# Fitting an antibody to a helical face of an anti-sigma F factor antagonist

The site on the anti-sigma F factor antagonist from Eubacteriales posed a problem of mixed chemistry. An antibody Fv had to cover a largely helical surface where isoleucine, methionine and leucine lay among charged arginine and lysine side chains. All structures and effects described here were predicted by a structural model and were not verified by experiment.

Target sequence: MNLEFEYIKEDKLLIVKIIAEIDHHTTEKLRRKIDNEITRYMPRKVIFNFDKVSFMDSAGIGMIIGRYKIIKMLGGELEIKNVSRSIRKVFEMSGITKIIKLEEGEVYA

Starting design: VH: QVQLVQSGAEVKKPGASVKVSCKASGYIFTRYTISWVRQAPGQGIEWMGWILVLYGKTNYAQKVQGRVTMTTDRSTSTAYMDLRSLRSDDTAVYYCARDSFDFSSSDGDWGGMDVWGQGTTVTVSS VL: DVVMTQSPLSLPVTLGQPASISCRSSQSLLFGLFNFGINWFQQRPGQSPRRLIYKLSSRASGVPDRFSGSGSGTDFTLKISRVEAEDVGFYYCMQNLFLRYTFGGGTKVEIK

A model of the two together, with the target as the first chain:
Amino acid sequence: MNLEFEYIKEDKLLIVKIIAEIDHHTTEKLRRKIDNEITRYMPRKVIFNFDKVSFMDSAGIGMIIGRYKIIKMLGGELEIKNVSRSIRKVFEMSGITKIIKLEEGEVYA
Amino acid sequence: QVQLVQSGAEVKKPGASVKVSCKASGYIFTRYTISWVRQAPGQGIEWMGWILVLYGKTNYAQKVQGRVTMTTDRSTSTAYMDLRSLRSDDTAVYYCARDSFDFSSSDGDWGGMDVWGQGTTVTVSS
Amino acid sequence: DVVMTQSPLSLPVTLGQPASISCRSSQSLLFGLFNFGINWFQQRPGQSPRRLIYKLSSRASGVPDRFSGSGSGTDFTLKISRVEAEDVGFYYCMQNLFLRYTFGGGTKVEIK
Repeated sequence: MNLEFEYIKEDKLLIVKIIAEIDHHTTEKLRRKIDNEITRYMPRKVIFNFDKVSFMDSAGIGMIIGRYKIIKMLGGELEIKNVSRSIRKVFEMSGITKIIKLEEGEVYA
Repeated sequence: QVQLVQSGAEVKKPGASVKVSCKASGYIFTRYTISWVRQAPGQGIEWMGWILVLYGKTNYAQKVQGRVTMTTDRSTSTAYMDLRSLRSDDTAVYYCARDSFDFSSSDGDWGGMDVWGQGTTVTVSS
Repeated sequence: DVVMTQSPLSLPVTLGQPASISCRSSQSLLFGLFNFGINWFQQRPGQSPRRLIYKLSSRASGVPDRFSGSGSGTDFTLKISRVEAEDVGFYYCMQNLFLRYTFGGGTKVEIK
């Protein structure tokens, strides 16, 4: 089991806890499961919890970007939380932090 | 083969409505977004809106917001564009076009409007 | 809404010579380091538009390799390495990065 989902109905919030490396071996399965839950709940907000994510490559970045666009087209919001230092660097090198806010510690004011 | 086939030409008076159909074939209709655009005589292309077929979610261009409704009938794989309160400057060729919805990995087709209908001429005259 | 500005509006070309069409956006079309939302279309006389280029530089199926796209951020270019008679028509850039799509004003390519 490489994903855990929690839906908080009163906030229309879907929390996706990723318990896997996010790479070319895993992204297709992760994407399908996440998309199924988005379709099921039609959330206003999605939080990706990266607490257990130790590795992510360019395929993983692509998956995250795709989910961001889908959620925005549906009128929702995407946040990413609990990103490790190494994963934050992957996001920063891709330029994604300029678009998707990382909610780990205080964002510059 | 992927095809979008539109309904025939329409002549309307100002104040009327028009509903253009766009029948899709050769692909799974719910996996894609349908955009509608128009082109007035001698002018460029103007985007009118899209419908995200699977969810029924729409987004309209500001210029036509309030006058346009985009819908689909999944049982016939047909998209519709209904434009109300027609004015003479709505005279144009109207096109439907398919966008990609599936944003899998960075290798996917992220572009818009990969397949176009043949166009439907709508003439609004008094 | 994002404004897409094309130049030139009219481009007379000589057969066999290169041609270049510019498109500028009023806002950056970068998503991170990616130029996903820039597309180019061709409309031959009397025909529906067809997609030539998507995702900045990817050629659509069936598009000859004489067509190429390049650029970044706000400045984009469509090039035809050797113009052929069948390339006559209008060319449009379009952005689909933002929720409301916008087209450039078009460039008419004609043989001089």

The prefixes H: and L: mark the binder's heavy and light chains, each numbered sequentially, and target residues have no prefix.

## 1. H:Ser104Lys and L:Gly32Asp

H:Ser104 in CDR-H3 rested against Arg31, while L:Gly32 in CDR-L1 only grazed Gly95 and Ile99. The double mutation was predicted to be neutral and was not kept. L:Asp32 formed a salt bridge with Lys98, but H:Lys104 found no stable partner, so gain and loss may have cancelled.

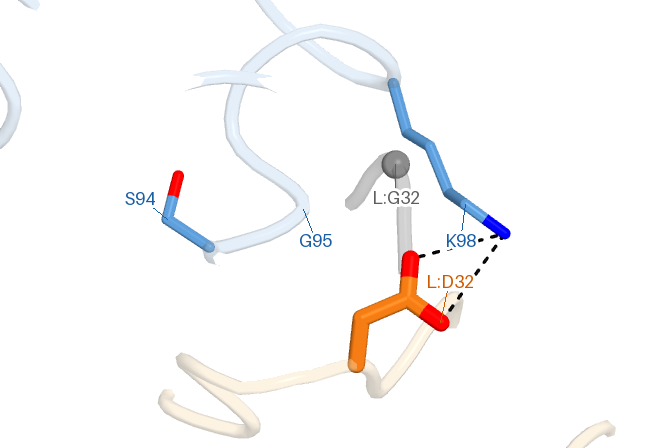
L:Gly32Asp near Ser94, Gly95 and Lys98, with the previous binder overlaid on the new pose (old side chain gray, new one orange, target residues blue). Here and below, any dashes link polar atoms that lie close in one sampled model; the description keeps to bonds found in a majority of the models.

## 2. L:Leu97Gln

L:Leu97 in CDR-L3 had no lasting contact with the target. The modelled interaction was essentially unchanged, and the starting design stayed in place. Glutamine did not engage the target either, which probably explained why its polarity was tolerated.

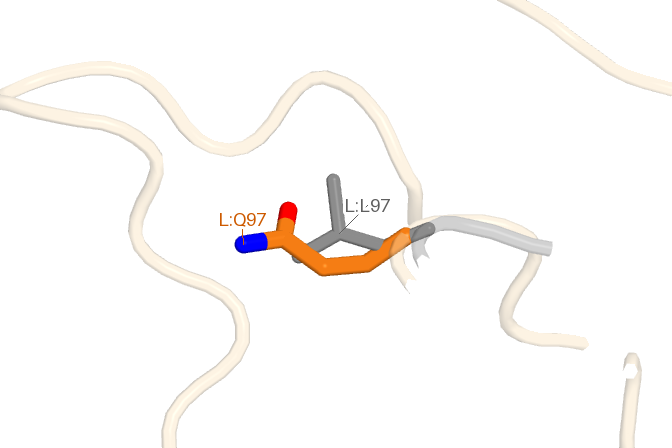
L:Leu97Gln, with no target residue near enough to be drawn.

## 3. H:Lys57Leu and H:Phe103Gln

H:Lys57 in CDR-H2 lay against Leu74. H:Phe103 in CDR-H3 covered Ile70 and Met73 and made a backbone hydrogen bond to Arg67. The predicted effect was strongly negative, and the mutant was discarded. It could not be placed reliably on the target, so its contacts were unknown. A polar amide plausibly suited the nonpolar patch poorly, but the two mutations were not separated.

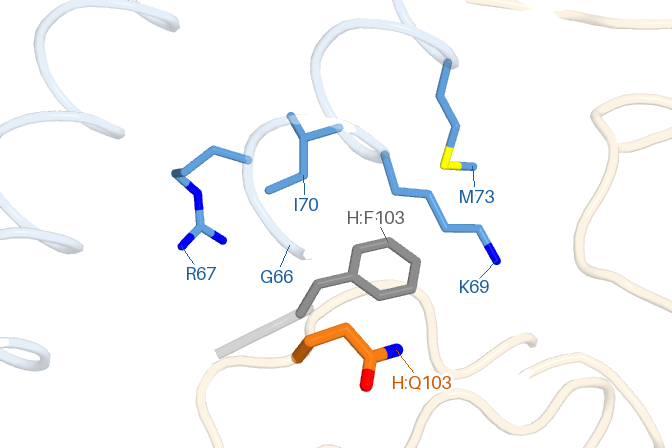
H:Phe103Gln superimposed on the earlier design's pose, near Arg67, Ile70 and Met73.

## 4. L:Leu33Phe

L:Leu33 in CDR-L1 touched Ser94. Phenylalanine was predicted to bind about as tightly, and leucine was retained. The ring extended the contact to Met93 and Gly95, suggesting that this edge of the site had room for bulk but offered little reward for it.

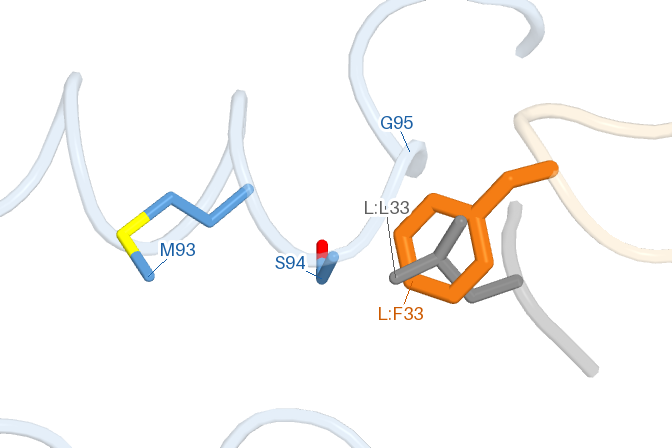
L:Leu33Phe beside Met93, Ser94 and Gly95.

## 5. H:Tyr55Asp and L:Phe31Arg

H:Tyr55 in CDR-H2 hydrogen-bonded to Thr39 and nestled against Thr39, Met42 and Leu74. L:Phe31 in CDR-L1 contacted Ile65, Tyr68 and Ile99. This mutant was predicted to bind far more weakly and was dropped. No dependable pose emerged. Replacing both aromatic rings with charges probably sacrificed nonpolar packing and made the surface harder to strip of water.

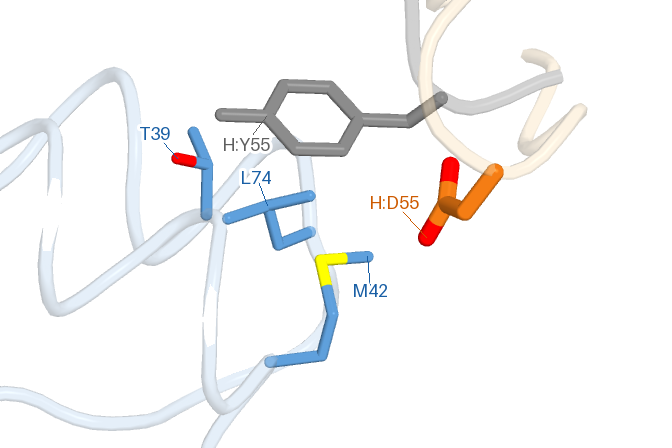
H:Tyr55Asp with Thr39, Met42 and Leu74.

## 6. H:Asp102Glu and L:Leu33Val

H:Asp102 in CDR-H3 lacked a steady partner, and L:Leu33 leaned on Ser94. The predicted effect was neutral, so neither mutation was adopted. The longer H:Glu102 reached Arg31 in a salt bridge, whereas L:Val33 only brushed Ser94 and Gly95. H:Phe103 lost its hold on Arg67 and Met73, and H:Ser104 left Arg31, which may have offset the new charge pair.

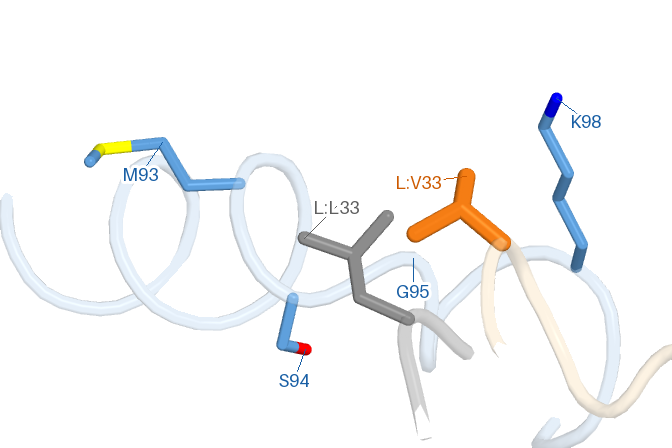
L:Leu33Val near Met93, Ser94, Gly95 and Lys98.

## 7. L:Phe31Leu and L:Leu99Lys

L:Phe31 spanned Ile65, Tyr68 and Ile99, and L:Leu99 in CDR-L3 met Met73. The modelled interaction became neither stronger nor weaker, and the mutant was set aside. L:Leu31 kept only Ile99, L:Lys99 made no stable contact, and H:Arg31 approached the like charge of the target's Arg31. H:Phe103 also disengaged from Arg67 and Met73. The contacts did not explain why these changes cost so little.

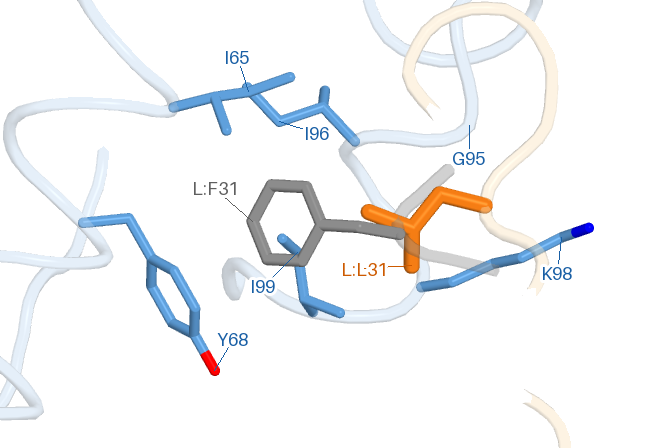
L:Phe31Leu among target residues including Ile65, Tyr68 and Ile99.

## 8. H:Val53Ile and H:Trp110Phe

H:Val53 in CDR-H2 made no persistent contact, while H:Trp110 in CDR-H3 lay over Ile65 and Gly66. The pair was predicted to be neutral and was not carried forward. H:Ile53 remained unengaged, and H:Phe110 covered the same residues as tryptophan. A smaller ring apparently sufficed for the helix surface left open by glycine.

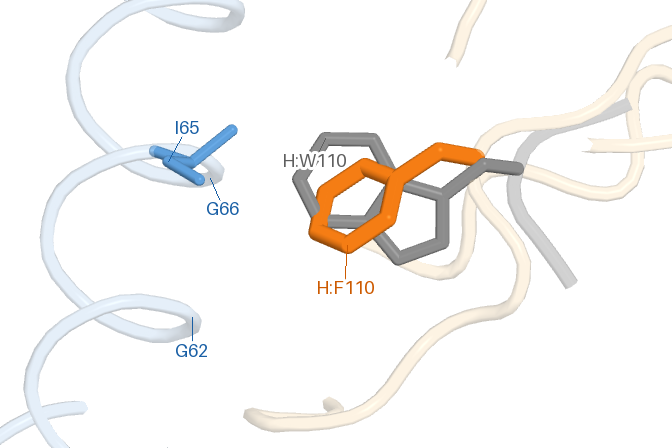
H:Trp110Phe next to Gly62, Ile65 and Gly66.

## 9. H:Trp110Leu

Here the ring of H:Trp110 over Ile65 and Gly66 gave way to an aliphatic side chain. Predicted binding was about the same, leaving the starting sequence as the best design so far. H:Leu110 held only Ile65, and H:Phe103 lost its contacts with Arg67, Ile70 and Met73. Aromaticity thus seemed dispensable at H:110, and the H:Phe103 contacts may have been contributing little.

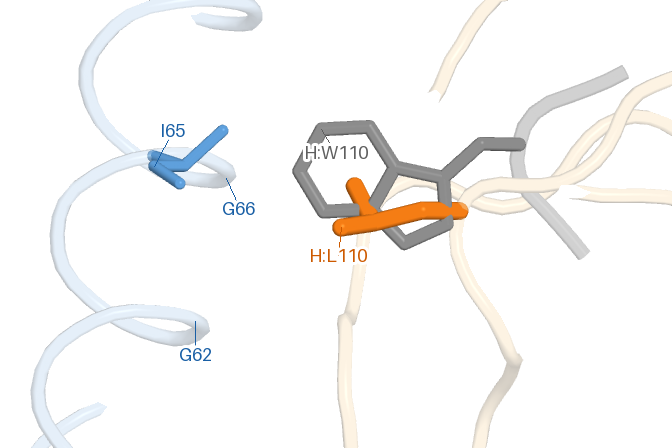
H:Trp110Leu next to Gly62, Ile65 and Gly66.

## 10. H:Phe103Glu and L:Asn96Glu

H:Phe103 sat on Ile70 and Met73, with its backbone bond to Arg67, and L:Asn96 in CDR-L3 just reached Lys69. The mutations were predicted to be deleterious and were rejected. The model gave no trustworthy pose. A carboxylate facing nonpolar residues was a likely liability, although L:Glu96 could also have contributed.

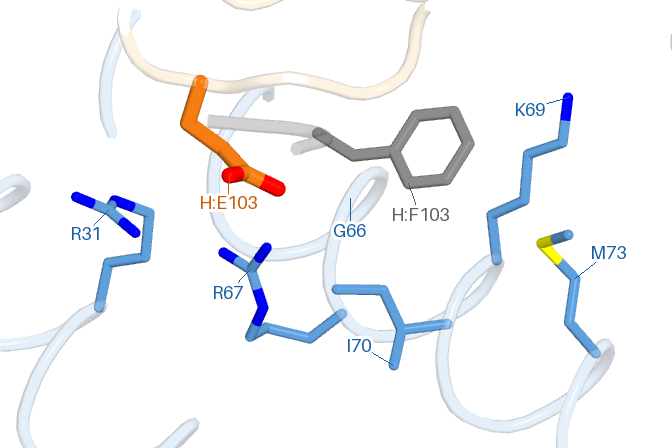
H:Phe103Glu superimposed on the earlier design's pose, near Arg67, Lys69, Ile70 and Met73.

## 11. H:Phe103Ile

The ring of H:Phe103, which contacted Ile70 and Met73, was exchanged for a smaller, branched hydrocarbon. The mutant was predicted to bind far more tightly and became the best design so far. H:Ile103 kept the backbone bond to Arg67 and the contact with Ile70 but gave up Met73. Elsewhere, H:Phe101 gained Ile70, L:Leu33 gained Met93 and L:Leu99 gained Lys72, while H:Ser104 stopped packing against Arg31. The compact side chain probably preserved nonpolar contact while letting the surrounding loops settle more closely.

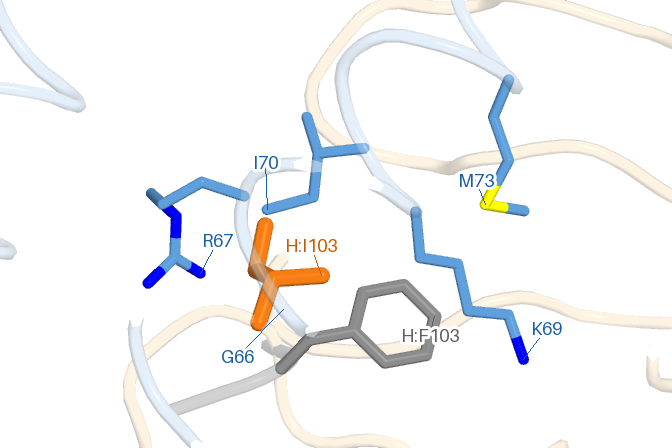
H:Phe103Ile with Gly66, Arg67, Lys69, Ile70 and Met73.

## 12. H:Tyr55Asp and L:Phe36Leu

In the design carrying H:Ile103, H:Tyr55 still engaged Thr39, Met42 and Leu74, and L:Phe36 in CDR-L1 touched Ile65. The modelled interaction got much weaker, and both mutations were discarded. H:Asp55 retained only Met42, losing the hydrogen bond to Thr39, and L:Leu36 scarcely reached Ile65. New contacts from H:Leu52 and H:Leu54 evidently did not compensate. Together with mutant 5, this implicated the loss of tyrosine, although H:Tyr55Asp was never tested alone.

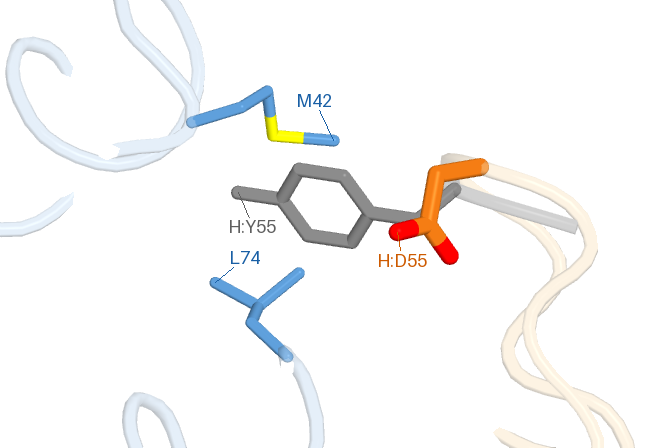
H:Tyr55Asp near Met42 and Leu74, with the previous binder overlaid on the new pose.

## 13. H:Ile103Asn

H:Ile103 rested on Ile70 and made the backbone bond to Arg67. The predicted effect of asparagine was negative, so isoleucine stayed. H:Asn103 lost both interactions and merely skimmed Arg67, which instead formed a salt bridge with H:Asp102. Because the two side chains are similar in size, the result suggested that this position needed nonpolar character as well as compactness.

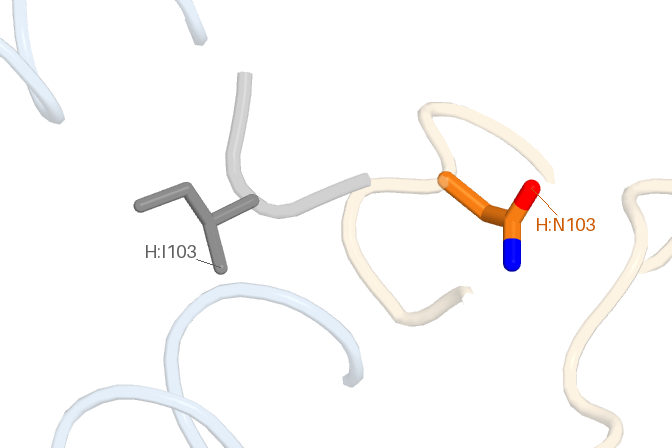
H:Ile103Asn, with the previous binder overlaid on the new pose and no target residue near enough to be drawn.

## 14. H:Asp109Tyr and L:Asn96Asp

H:Asp109 in CDR-H3 had no stable contact, and L:Asn96 lay at the fringe of Lys69. The pair was predicted to be beneficial and joined H:Ile103 in the best design so far. The contacts offered little explanation: H:Tyr109 stayed unengaged, L:Asp96 still only grazed Lys69, and L:Leu33 lost Met93. Attraction between the new carboxylate and Lys69 was plausible, as was a change in how CDR-H3 was supported, but neither mutation could be credited alone.

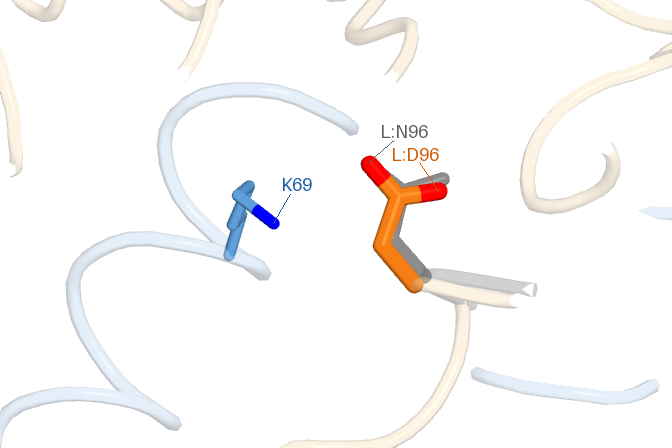
L:Asn96Asp beside Lys69.

## 15. L:Phe34Leu and L:Leu56Val

L:Phe34 in CDR-L1 pressed against Ile65, whereas L:Leu56 in CDR-L2 had no regular contact. The mutant was predicted to bind more weakly and was not kept. L:Leu34 shifted to Ser94, and L:Val56 remained unengaged. L:Phe36 also left Ile65, while L:Phe31 traded Lys98 for Ile65, Tyr68 and Ile96. The aromatic cluster of CDR-L1 seemed to have rearranged into a less favorable fit.

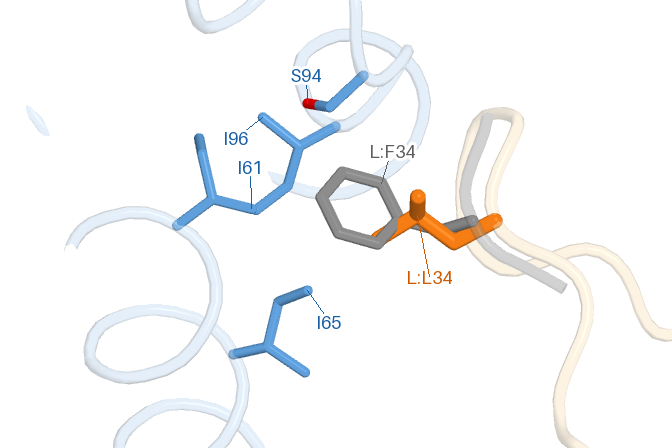
L:Phe34Leu among Ile61, Ile65, Ser94 and Ile96.

## 16. L:Asp96Gly and L:Leu99Val

L:Asp96 lightly touched Lys69, and L:Leu99 lay across Lys72 and Met73. The modelled interaction got weaker, and the mutations were not retained. L:Gly96 had no steady contact, and the shorter L:Val99 reached only Lys72. Losing Met73 at L:99 had been tolerated in mutant 7, which hinted that the missing charge or added flexibility at L:96 mattered, although the background differed.

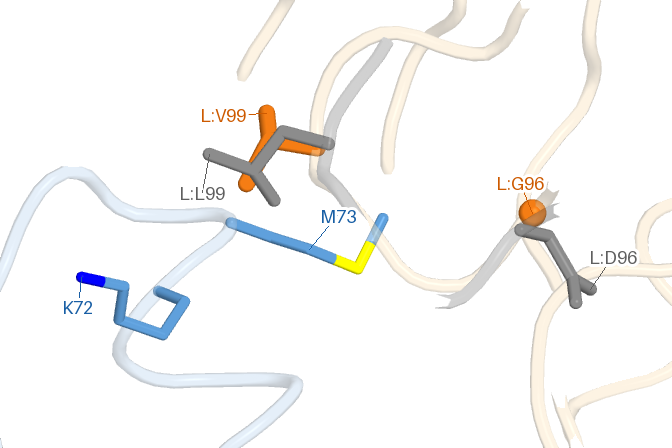
L:Leu99Val and L:Asp96Gly with Lys72 and Met73.

## The resulting design and the target's preferences

The best design overall was mutant 14, which carried H:Phe103Ile, H:Asp109Tyr and L:Asn96Asp. It was predicted to bind far more tightly than the starting design, and its interface was modelled with confidence.

Final design: VH: QVQLVQSGAEVKKPGASVKVSCKASGYIFTRYTISWVRQAPGQGIEWMGWILVLYGKTNYAQKVQGRVTMTTDRSTSTAYMDLRSLRSDDTAVYYCARDSFDISSSDGYWGGMDVWGQGTTVTVSS VL: DVVMTQSPLSLPVTLGQPASISCRSSQSLLFGLFNFGINWFQQRPGQSPRRLIYKLSSRASGVPDRFSGSGSGTDFTLKISRVEAEDVGFYYCMQDLFLRYTFGGGTKVEIK

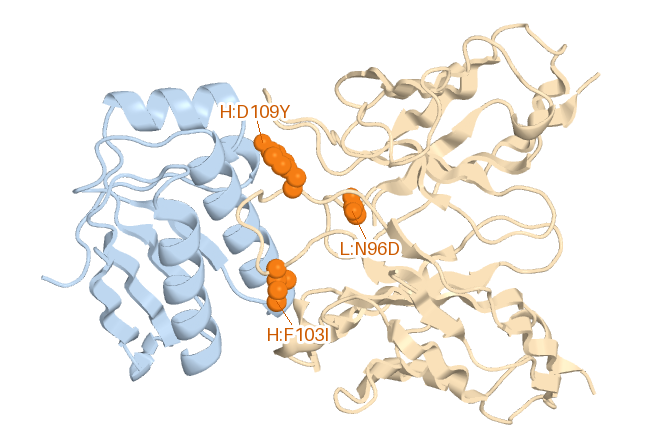
The whole final complex, with the target pale blue, the binder pale orange and the side chains that differ from the start as orange spheres.

The predictions favored a mainly nonpolar interface with hydrogen bonds around it. The clearest preference was for a compact hydrophobic residue at H:103, where isoleucine covered Ile70 alongside H:Phe101 and kept the backbone bond to Arg67. H:Trp50, H:Leu52 and L:Leu99 gathered around Met73. Evidence from paired mutations, and therefore less certain, supported tyrosine at H:55 against Thr39, Met42 and Leu74, aromatic rings at L:34 and L:36 over Ile65, and aspartate at L:96 near Lys69 combined with tyrosine at H:109. In the starting background, H:110 and L:33 accepted nonpolar side chains of several sizes.

Added salt bridges to Arg31 or Lys98 brought no net predicted gain in the mutants that formed them. The changes to avoid, according to the predictions, were polar or acidic residues at H:103, aspartate at H:55, smaller side chains at L:34 or L:36, and trimming L:96 and L:99 together.